Fitting an antibody Fv to an acidic site on an ABM domain

The chemical problem at this site is that charge and grease sit side by side. The target, an ABM domain-containing protein from the Terrabacteria group, presents a helical stretch rich in glutamates, with hydrophobic side chains among them and on the neighbouring strands and loop. A binder has to cover the nonpolar surface without stripping water from carboxylates that it cannot pair up.

Target sequence: MPFMIRFDQGTVTVEQYHAINQGLEDAGQGNPVGREYHVGYIEDDGRLSVVDIWDSMENFETFGETLLPVLEAVGADAGEPRILPVDNIILGQ

Starting Fv: VH: EVQLQQSGVELVRAGSSVKMSCKASGYDFIKHRMNWVKQRPGQGLEWIGYNAPIFSYTTYNEKFKGKTTLTVDKSSNTAYMQLRSLTSEDSAVYFCARGGRKDDRTRWDYWGQGTTLTVSS VL: DIQMTQIPSSLSASLGDRVSISCRASQDIDDDLNWYQQKPDGTIKLLIYFADNLQSGVPSRFSGSGSGTDYSLTISNLEQEDIATYFCQQNYDNTATFGGGTKLEIK

Predicted structure:
């Protein structure tokens, strides 16, 4: 069962977001197993928030082992994620 | 050496709440799920749920959703279970059990010693 | 819900015997089955994981077998320390379910 993961409680800047993505790429996790979709979006106040769709909590937990050190190295506070079960996904064309 | 040290015996009145603990040591606490199990006297084992400390995510057995709250304190490597609205049916030994990493999450390789709860009327 | 039927509920055997305990799942669980030992003092340890893998530190006289819906724990050359209750557990659908247990006594 897929899960929606929202990182919208932190204080990540756009510059930090790109540094985080680079750190993930450097660790071989730029396209982690089980992440079906990733959106980085800009809040009205300029903070960057993330919505992910993950195929399982197992794969998301495994990804966390790479994500947390990368966040620390960048000095980013992504906040605690909100984790919600997905009822349906409709793909675009 | 991996150790799961559970809190001591609890004797409580019906209708109250209790919070018991499971202190982990000897491993990276955030990388392993913590499961909780109930065993009533002379009976089998029932899975209550788990907490995944890395994101403080919790999953419950449906039977226990209204009865229990599972939490963790990452700074002290401690998992907690709170039981509410206690009845005699809650009298049991409660165990914590560590899950494995990654592909081994269903491999519960270390167990706490158990906490005995007795609910009096 | 995946139900686990474990037989026998109790077992009496002699030192040196070979015994087997059976566990049947209500559906195919793809070898996602563990065996646990609970000593008389209440302590629990893992013996076998993923149907037939021996946990580190567990004596080789313990073995697991089976597939699909039918699984067994075999204890050969029984020793006094094997007095315990044994439980199977499935984790196929992340809703861990235990068998009813088998109490082993040495006569």
């Amino acid at each position: 069962m897929p899960f929606m993961i929202r990182f919208d409680q932190g204080t990540v800047t756009v510059e930090q977001y790109h540094a985080i993505n680079q750190g993930l790429e450097d660790a071989g996790q730029g396209n982690p197993v089980g992440r079906e979709y990733h959106v980085g979006y800009i809040e009205d106040d300029g903070r960057l928030s993330v919505v992910d769709i993950w195929d399982s909590m197992e794969n998301f937990e495994t990804f966390g082992e790479t994500l947390l050190p990368v966040l620390e190295a960048v000095g980013a506070d992504a906040g605690e994620p909100r984790i919600l079960p997905v009822d349906n996904i409709i793909l675009g064309q | 050496e991996v150790q799961l040290q559970q809190s001591g015996v609890e004797l409580v009145r019906a209708g109250s709440s209790v919070k018991m603990s499971c202190k982990a040591s000897g491993y990276d606490f955030i990388k392993h799920r913590m499961n909780w199990v109930k065993q009533r006297p002379g009976q089998g084992l029932e899975w209550i749920g788990y907490n995944a400390p890395i994101f403080s995510y919790t999953t419950y057995n449906e039977k226990f959703k209204g009865k229990t709250t599972l939490t963790v304190d990452k700074s002290s490597n401690t998992a907690y279970m709170q039981l509410r609205s206690l009845t005699s049916e809650d009298s049991a030994v409660y165990f914590c059990a560590r899950g494995g990493r990654k592909d081994d999450r269903t491999r519960w390789d270390y167990w706490g010693q158990g906490t005995t709860l007795t609910v009096s009327s | 819900d995946i139900q686990m039927t474990q037989i026998p509920s109790s077992l009496s055997a002699s030192l040196g015997d070979r015994v087997s305990i059976s566990c049947r799942a209500s559906q195919d669980i793809d070898d996602d089955l563990n065996w646990y030992q609970q000593k008389p003092d209440g302590t629990i340890k893992l013996l076998i994981y993923f149907a037939d893998n021996l946990q580190s530190g567990v004596p080789s006289r313990f073995s697991g077998s089976g597939s699909g819906t039918d699984y067994s724990l075999t204890i050969s050359n029984l020793e006094q320390e094997d007095i315990a209750t044994y439980f199977c557990q499935q984790n196929y659908d992340n809703t861990a379910t235990f068998g009813g247990g088998t109490k082993l006594e040495i006569k």

All structures and binding outcomes here are computed, so read them as plausible estimates and not as measurements. Numbering runs sequentially along each chain and follows no antibody scheme.

At the start, heavy-chain CDR-H2 supplies most of the packing: A52 and I54 lie against the target helix, F55 meets target F60, G64 and P81, and Y57 rests on target M57 and I83. Heavy-chain R33, R101 and R105 form salt bridges among target E58, E61 and E65. This design is the first lead, and each step applies its swaps to the current lead.

1. Heavy-chain R33D/F55L/R105K makes for a far worse predicted binder and is dropped. R33 pairs with target E58 and E61, whereas aspartate puts a negative charge next to E61. Lysine at 105 keeps the salt bridge to target E61 but loses arginine's hydrogen bonds to target T62 and the E58 backbone. Leucine at 55 trades target P81 for L67, and the pose shifts. The charge reversal is a natural suspect, though it is not tested alone.

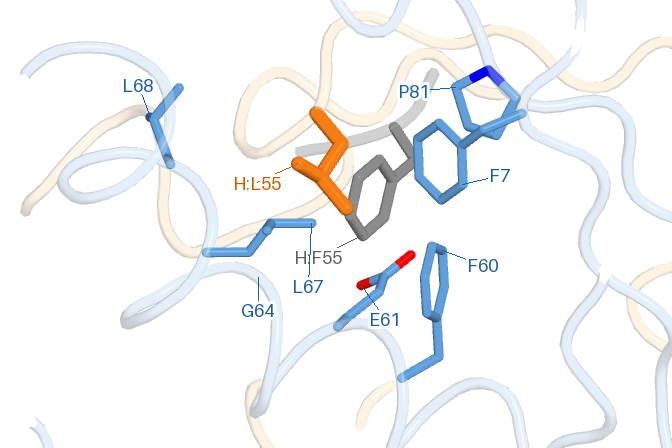
Heavy-chain F55L near target F60, G64, L67 and P81, with the old side chain gray, the new one orange and target residues blue. These views use one predicted model apiece and draw its polar contacts as dashes; a bond that most other predictions lack is treated as absent in the text.

2. Versus the current lead, heavy-chain K102Q/R105T with light-chain N94S is predicted to bind far worse. In the lead, heavy-chain K102 lies against target T62, and R105 engages target E58, E61 and T62. The variant cannot be placed reliably, so its contacts are unknown. Removing two positive charges from a loop facing glutamates plausibly hurts, and the lead stays.

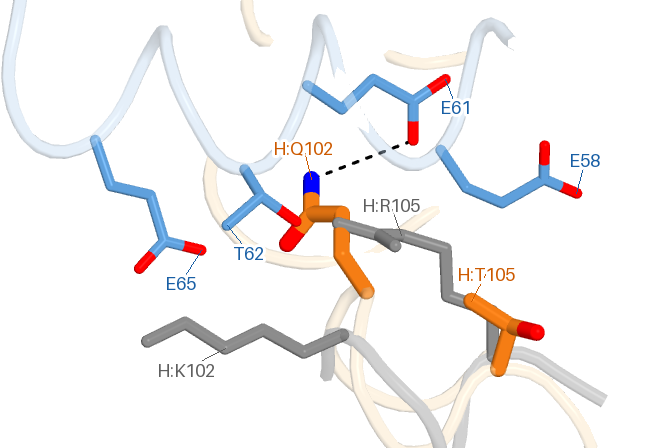
Heavy-chain K102Q/R105T with target E58, E61, T62 and E65.

3. Heavy-chain I30L/F55Y/R105G with light-chain Q55E is likely detrimental to modelled binding and is not kept. Tyrosine retains phenylalanine's packing and adds hydrogen bonds to the backbone of target F60 and G64. Glycine, however, gives up everything heavy-chain R105 does, and the other two new residues make no lasting contact. The lost arginine may outweigh whatever the tyrosine offers.

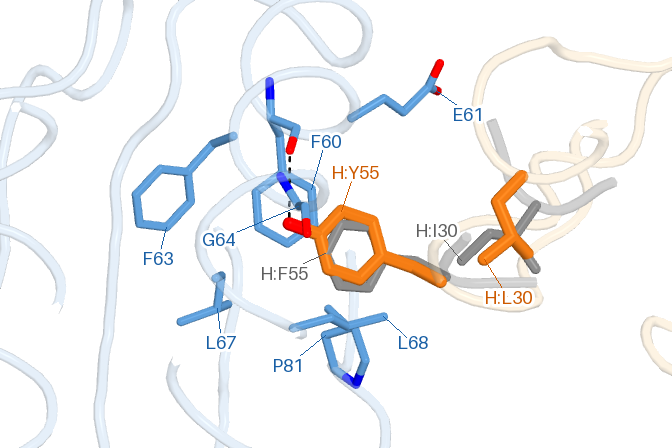
Heavy-chain I30L/F55Y with target F60, E61, G64, L68 and P81.

4. Bottom line on heavy-chain R33V/I54L/K102Y with light-chain N94D: much poorer predicted binding, so the lead stands. No dependable pose emerges. Valine cannot reproduce the salt bridges of heavy-chain R33, and leucine reshapes a side chain that fits against target E61, G64, E65 and L68. The set also makes the Fv more negative, which probably suits this site badly.

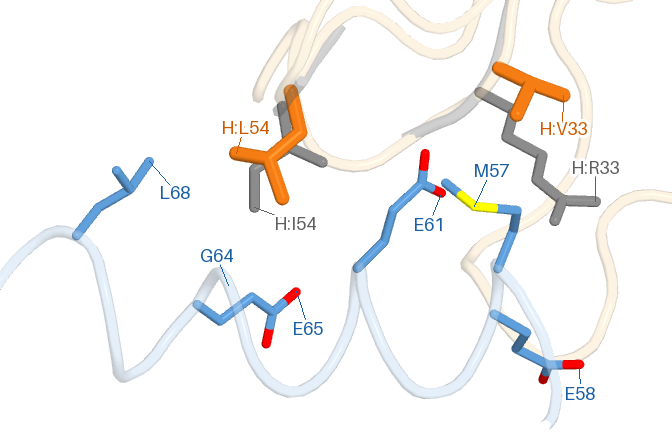
Heavy-chain R33V/I54L with target E58, E61, G64, E65 and L68.

5. Modelled in complex with the target, the heavy-chain F55W variant is seemingly a stronger binder, and it becomes the current lead. Tryptophan keeps the contacts with target F60, G64 and P81 and extends to F7, E61 and L68. It also hydrogen-bonds to the target F60 backbone, which phenylalanine's side chain cannot do. This lone swap earns the credit, probably because the indole covers more nonpolar surface while bringing its own NH donor.

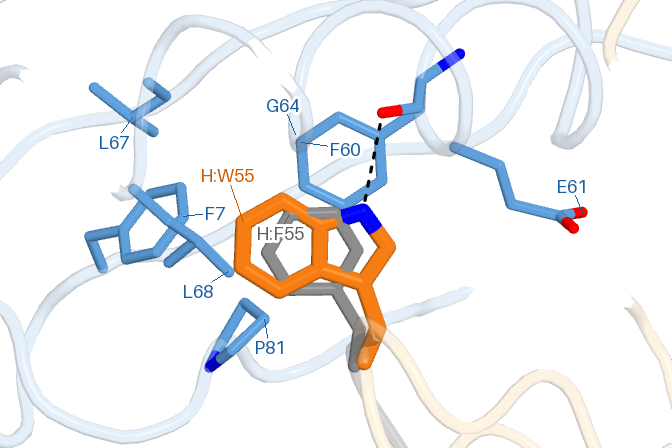
Heavy-chain F55W with target F7, F60, E61, G64, L68 and P81.

6. Judged against the current lead, the heavy-chain Y57F variant's predicted hold is neither firmer nor looser, and tyrosine stays. Phenylalanine still rests on target M57 and I83 and adds F3, while some CDR-H3 contacts rearrange around target E58 and T62. The hydroxyl appears dispensable, which suggests that the ring does the work.

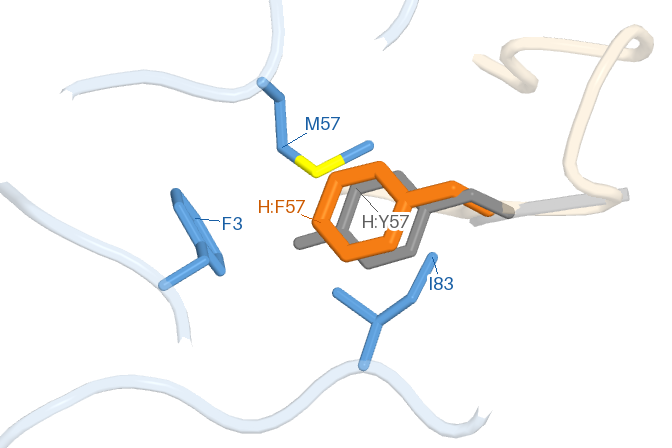
Heavy-chain Y57F with target F3, M57 and I83.

7. Heavy-chain A52L/Y57M/R105G with light-chain N94F makes for a much worse binder in the prediction and is discarded. With no trustworthy placement, only the old contacts offer clues. Heavy-chain A52 sits directly against target E61, where leucine may not fit. The ring over target M57 and I83 also disappears, along with the charge and hydrogen-bond donors of heavy-chain R105.

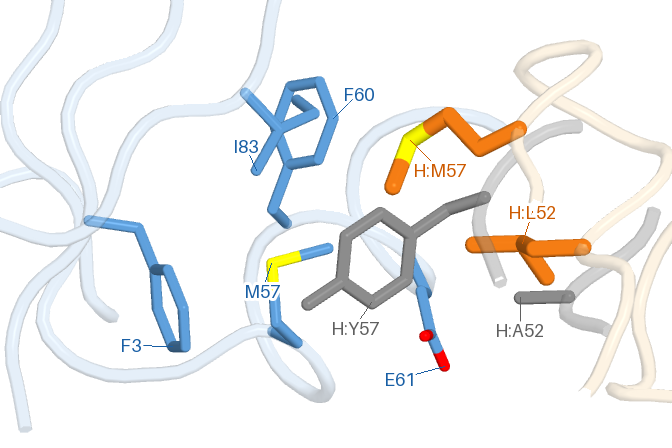
Heavy-chain A52L/Y57M with target M57, F60, E61 and I83.

8. Versus the current lead, heavy-chain I54Q/W55V/R105E is expected to bind far worse, and it is dropped. The variant finds no settled pose. Glutamine makes a packing position polar, valine has neither the reach nor the donor of the indole, and glutamate replaces a partner of target E61 with a like charge. Any of these could contribute.

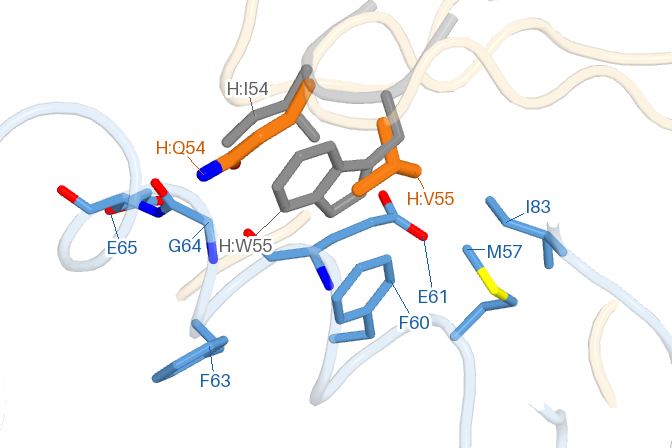
Heavy-chain I54Q/W55V, laid onto the earlier design's pose, with target F60, E61, G64 and E65.

9. Heavy-chain W55H is predicted to be strongly detrimental to binding, so tryptophan remains. This one swap is enough to leave the complex without a reliable arrangement. Histidine is aromatic and can donate a hydrogen bond, but it is smaller and more polar. The patch around target F7, F60, L68 and P81 therefore seems to need hydrophobic bulk, which also fits phenylalanine being workable and tryptophan doing better.

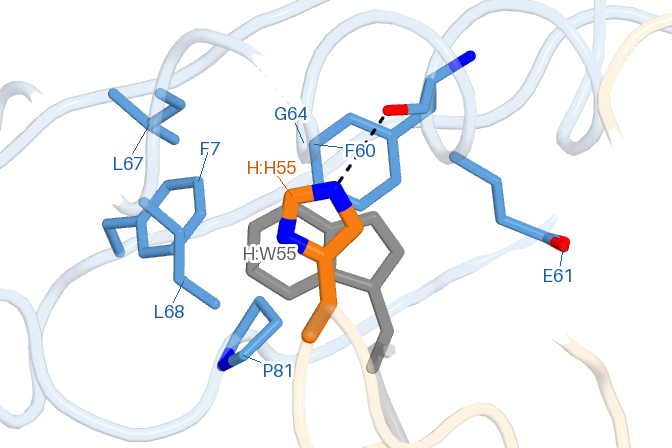
Heavy-chain W55H with target F7, F60, G64, L68 and P81.

10. Bottom line on heavy-chain S56I/Y57P/K102L: far poorer computed binding, and no change of lead. The variant's position on the target is uncertain. Heavy-chain S56 only grazes target E80, but proline at 57 removes the ring from target M57 and I83 and may distort the loop carrying the tryptophan. Leucine at 102 also takes away a positive charge near the acidic helix.

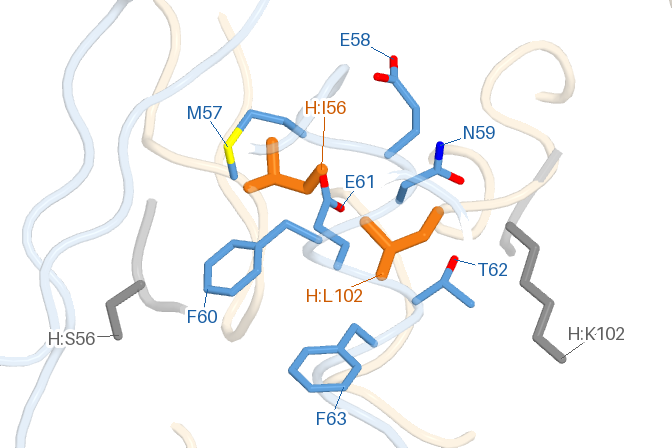
Heavy-chain S56I/K102L, laid onto the earlier design's pose, with target M57, E58, E61 and T62.

11. The variant with heavy-chain W108M and light-chain Q55E/N94D is modelled as a stronger binder, and all three swaps enter the current lead. The first two positions make no persistent target contact before or after, and light-chain 94 goes from brushing target E58 to brushing F3. Elsewhere, heavy-chain R105 moves its salt bridge from target E61 to E65 and loses its backbone hydrogen bond. Target E58 loses its pairing with heavy-chain R33 and ends up near the like-charged heavy-chain D104. These contacts do not explain the gain.

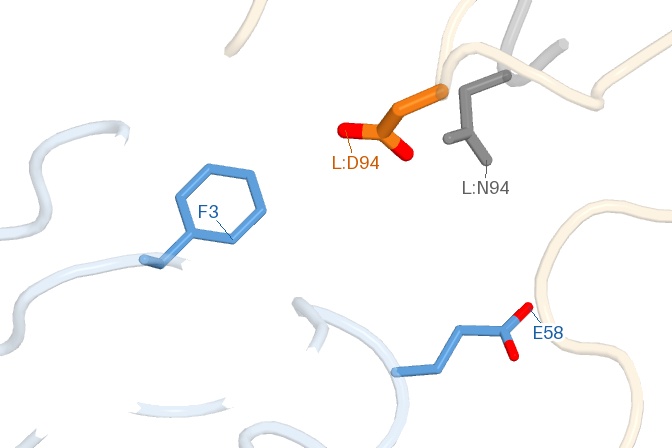
Light-chain N94D with target F3 and E58.

12. With heavy-chain Y50K/R101N/D104E and light-chain D94P, the predicted hold is far looser than that of the current lead, which stays. No credible pose is available. Asparagine cannot replace the salt bridge from heavy-chain R101 to target E65, and glutamate at 104 retains a negative charge at a position near target E58. The other two positions hardly reach the target, although lysine and proline could disturb the Fv itself.

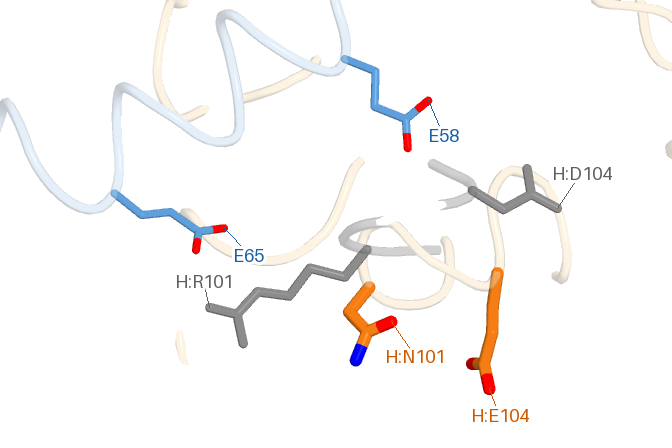
Heavy-chain R101N/D104E with target E58 and E65.

13. Heavy-chain W55F/R101H/D104S with light-chain D94N is likely detrimental to computed binding and is set aside. Phenylalanine loses the indole's contacts with target F7, E61 and L68 and its backbone hydrogen bond. Histidine at 101 touches and hydrogen-bonds to target E65, but the salt bridge is gone. Serine removes the like-charge contact with target E58, which pairs with heavy-chain R33 again, yet that apparently does not compensate. Step 5 suggests that losing tryptophan accounts for at least part of the decline.

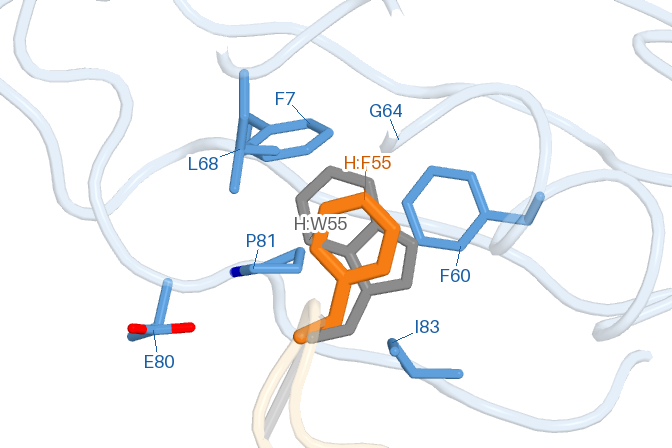
Heavy-chain W55F with target F7, F60, G64, L68 and P81.

14. Bottom line on heavy-chain T106M: predicted binding is essentially unaffected, and the lead is unchanged. Threonine only skims target E58, and methionine has no stable target contact. The close approach of heavy-chain D104 to target E58 also disappears without evident benefit, so that repulsion may cost little.

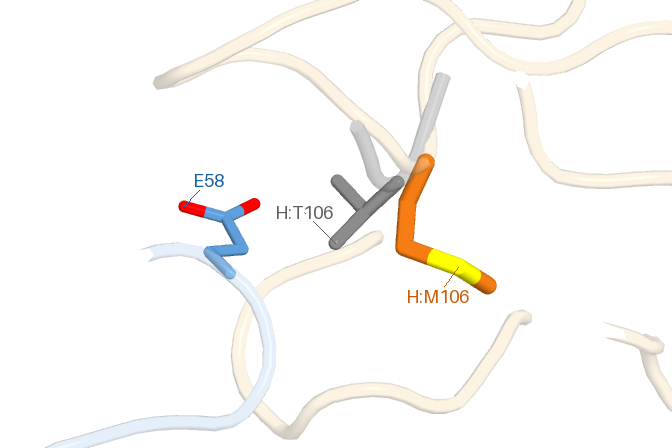
Heavy-chain T106M with target E58.

15. The variant with heavy-chain I30V/K31Y/A52M and light-chain D94W is modelled as a much weaker binder and is dropped. It cannot be positioned with confidence. In the lead, heavy-chain K31 lies on target E65 and A52 on target E61, while the other two positions are marginal. As in step 7, a larger residue at heavy-chain 52 may crowd the helix, but neither step isolates that effect.

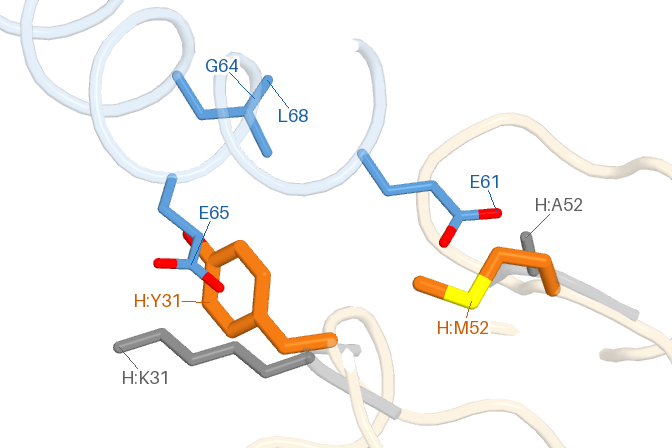
Heavy-chain K31Y/A52M with target E61, G64, E65 and L68.

16. With heavy-chain K31Y/T106M and light-chain D30S/D32N, the predicted hold is firmer, and all four swaps are kept. Tyrosine lies against target E65 as lysine does, and the other new residues make no sustained contact. Heavy-chain framework residue K74 gains a salt bridge to target E80, while heavy-chain I54 loses touch with target E65. Removing two aspartates may ease longer-range repulsion, but no single swap can be credited. The result does suggest that K31Y alone is not behind the outcome of step 15.

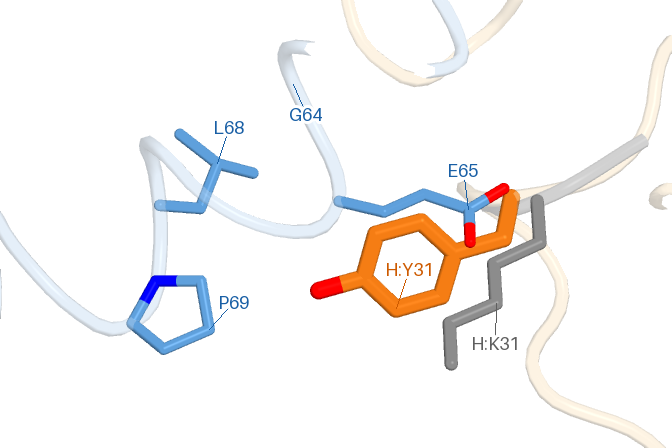
Heavy-chain K31Y with target G64, E65, L68 and P69.

The best design overall comes from step 16 and is predicted to bind far better than the start. It carries heavy-chain K31Y/F55W/T106M/W108M and light-chain D30S/D32N/Q55E/N94D.

Final Fv: VH: EVQLQQSGVELVRAGSSVKMSCKASGYDFIYHRMNWVKQRPGQGLEWIGYNAPIWSYTTYNEKFKGKTTLTVDKSSNTAYMQLRSLTSEDSAVYFCARGGRKDDRMRMDYWGQGTTLTVSS VL: DIQMTQIPSSLSASLGDRVSISCRASQDISDNLNWYQQKPDGTIKLLIYFADNLESGVPSRFSGSGSGTDYSLTISNLEQEDIATYFCQQNYDDTATFGGGTKLEIK

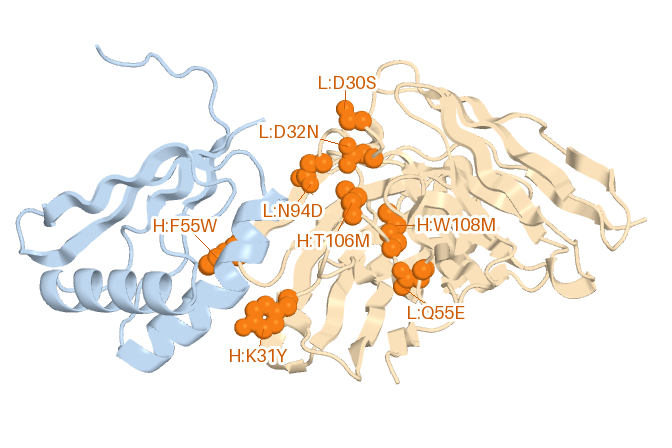
The whole final complex, with the target pale blue, the binder pale orange and side chains that differ from the start as orange spheres.

The predictions favor an interface carried by the heavy chain, with a hydrophobic centre in CDR-H2. The clearest preference is tryptophan at heavy-chain 55, spanning target F7, F60, L68 and P81 and donating a hydrogen bond to the backbone. Heavy-chain 57 takes either tyrosine or phenylalanine over target M57 and I83. A small alanine at heavy-chain 52 and isoleucine at 54 look worth keeping, although that evidence comes only from combined swaps.

Around this centre, the predictions favor heavy-chain arginines: R33 paired with target E61, R101 with target E65, and R105 reaching target T62 and E65. Every variant that replaces one fares worse, always alongside other swaps. Net charge is an incomplete guide, since one improved set adds light-chain acids and another removes them.

The things to avoid are a small or more polar replacement for the tryptophan and, more tentatively, acids in place of those arginines, bulk at heavy-chain 52 and proline at heavy-chain 57. Every step that changes several established contact residues at once lowers predicted binding, whereas the gains come from enlarging one aromatic anchor and from sets of swaps mostly outside the contact surface.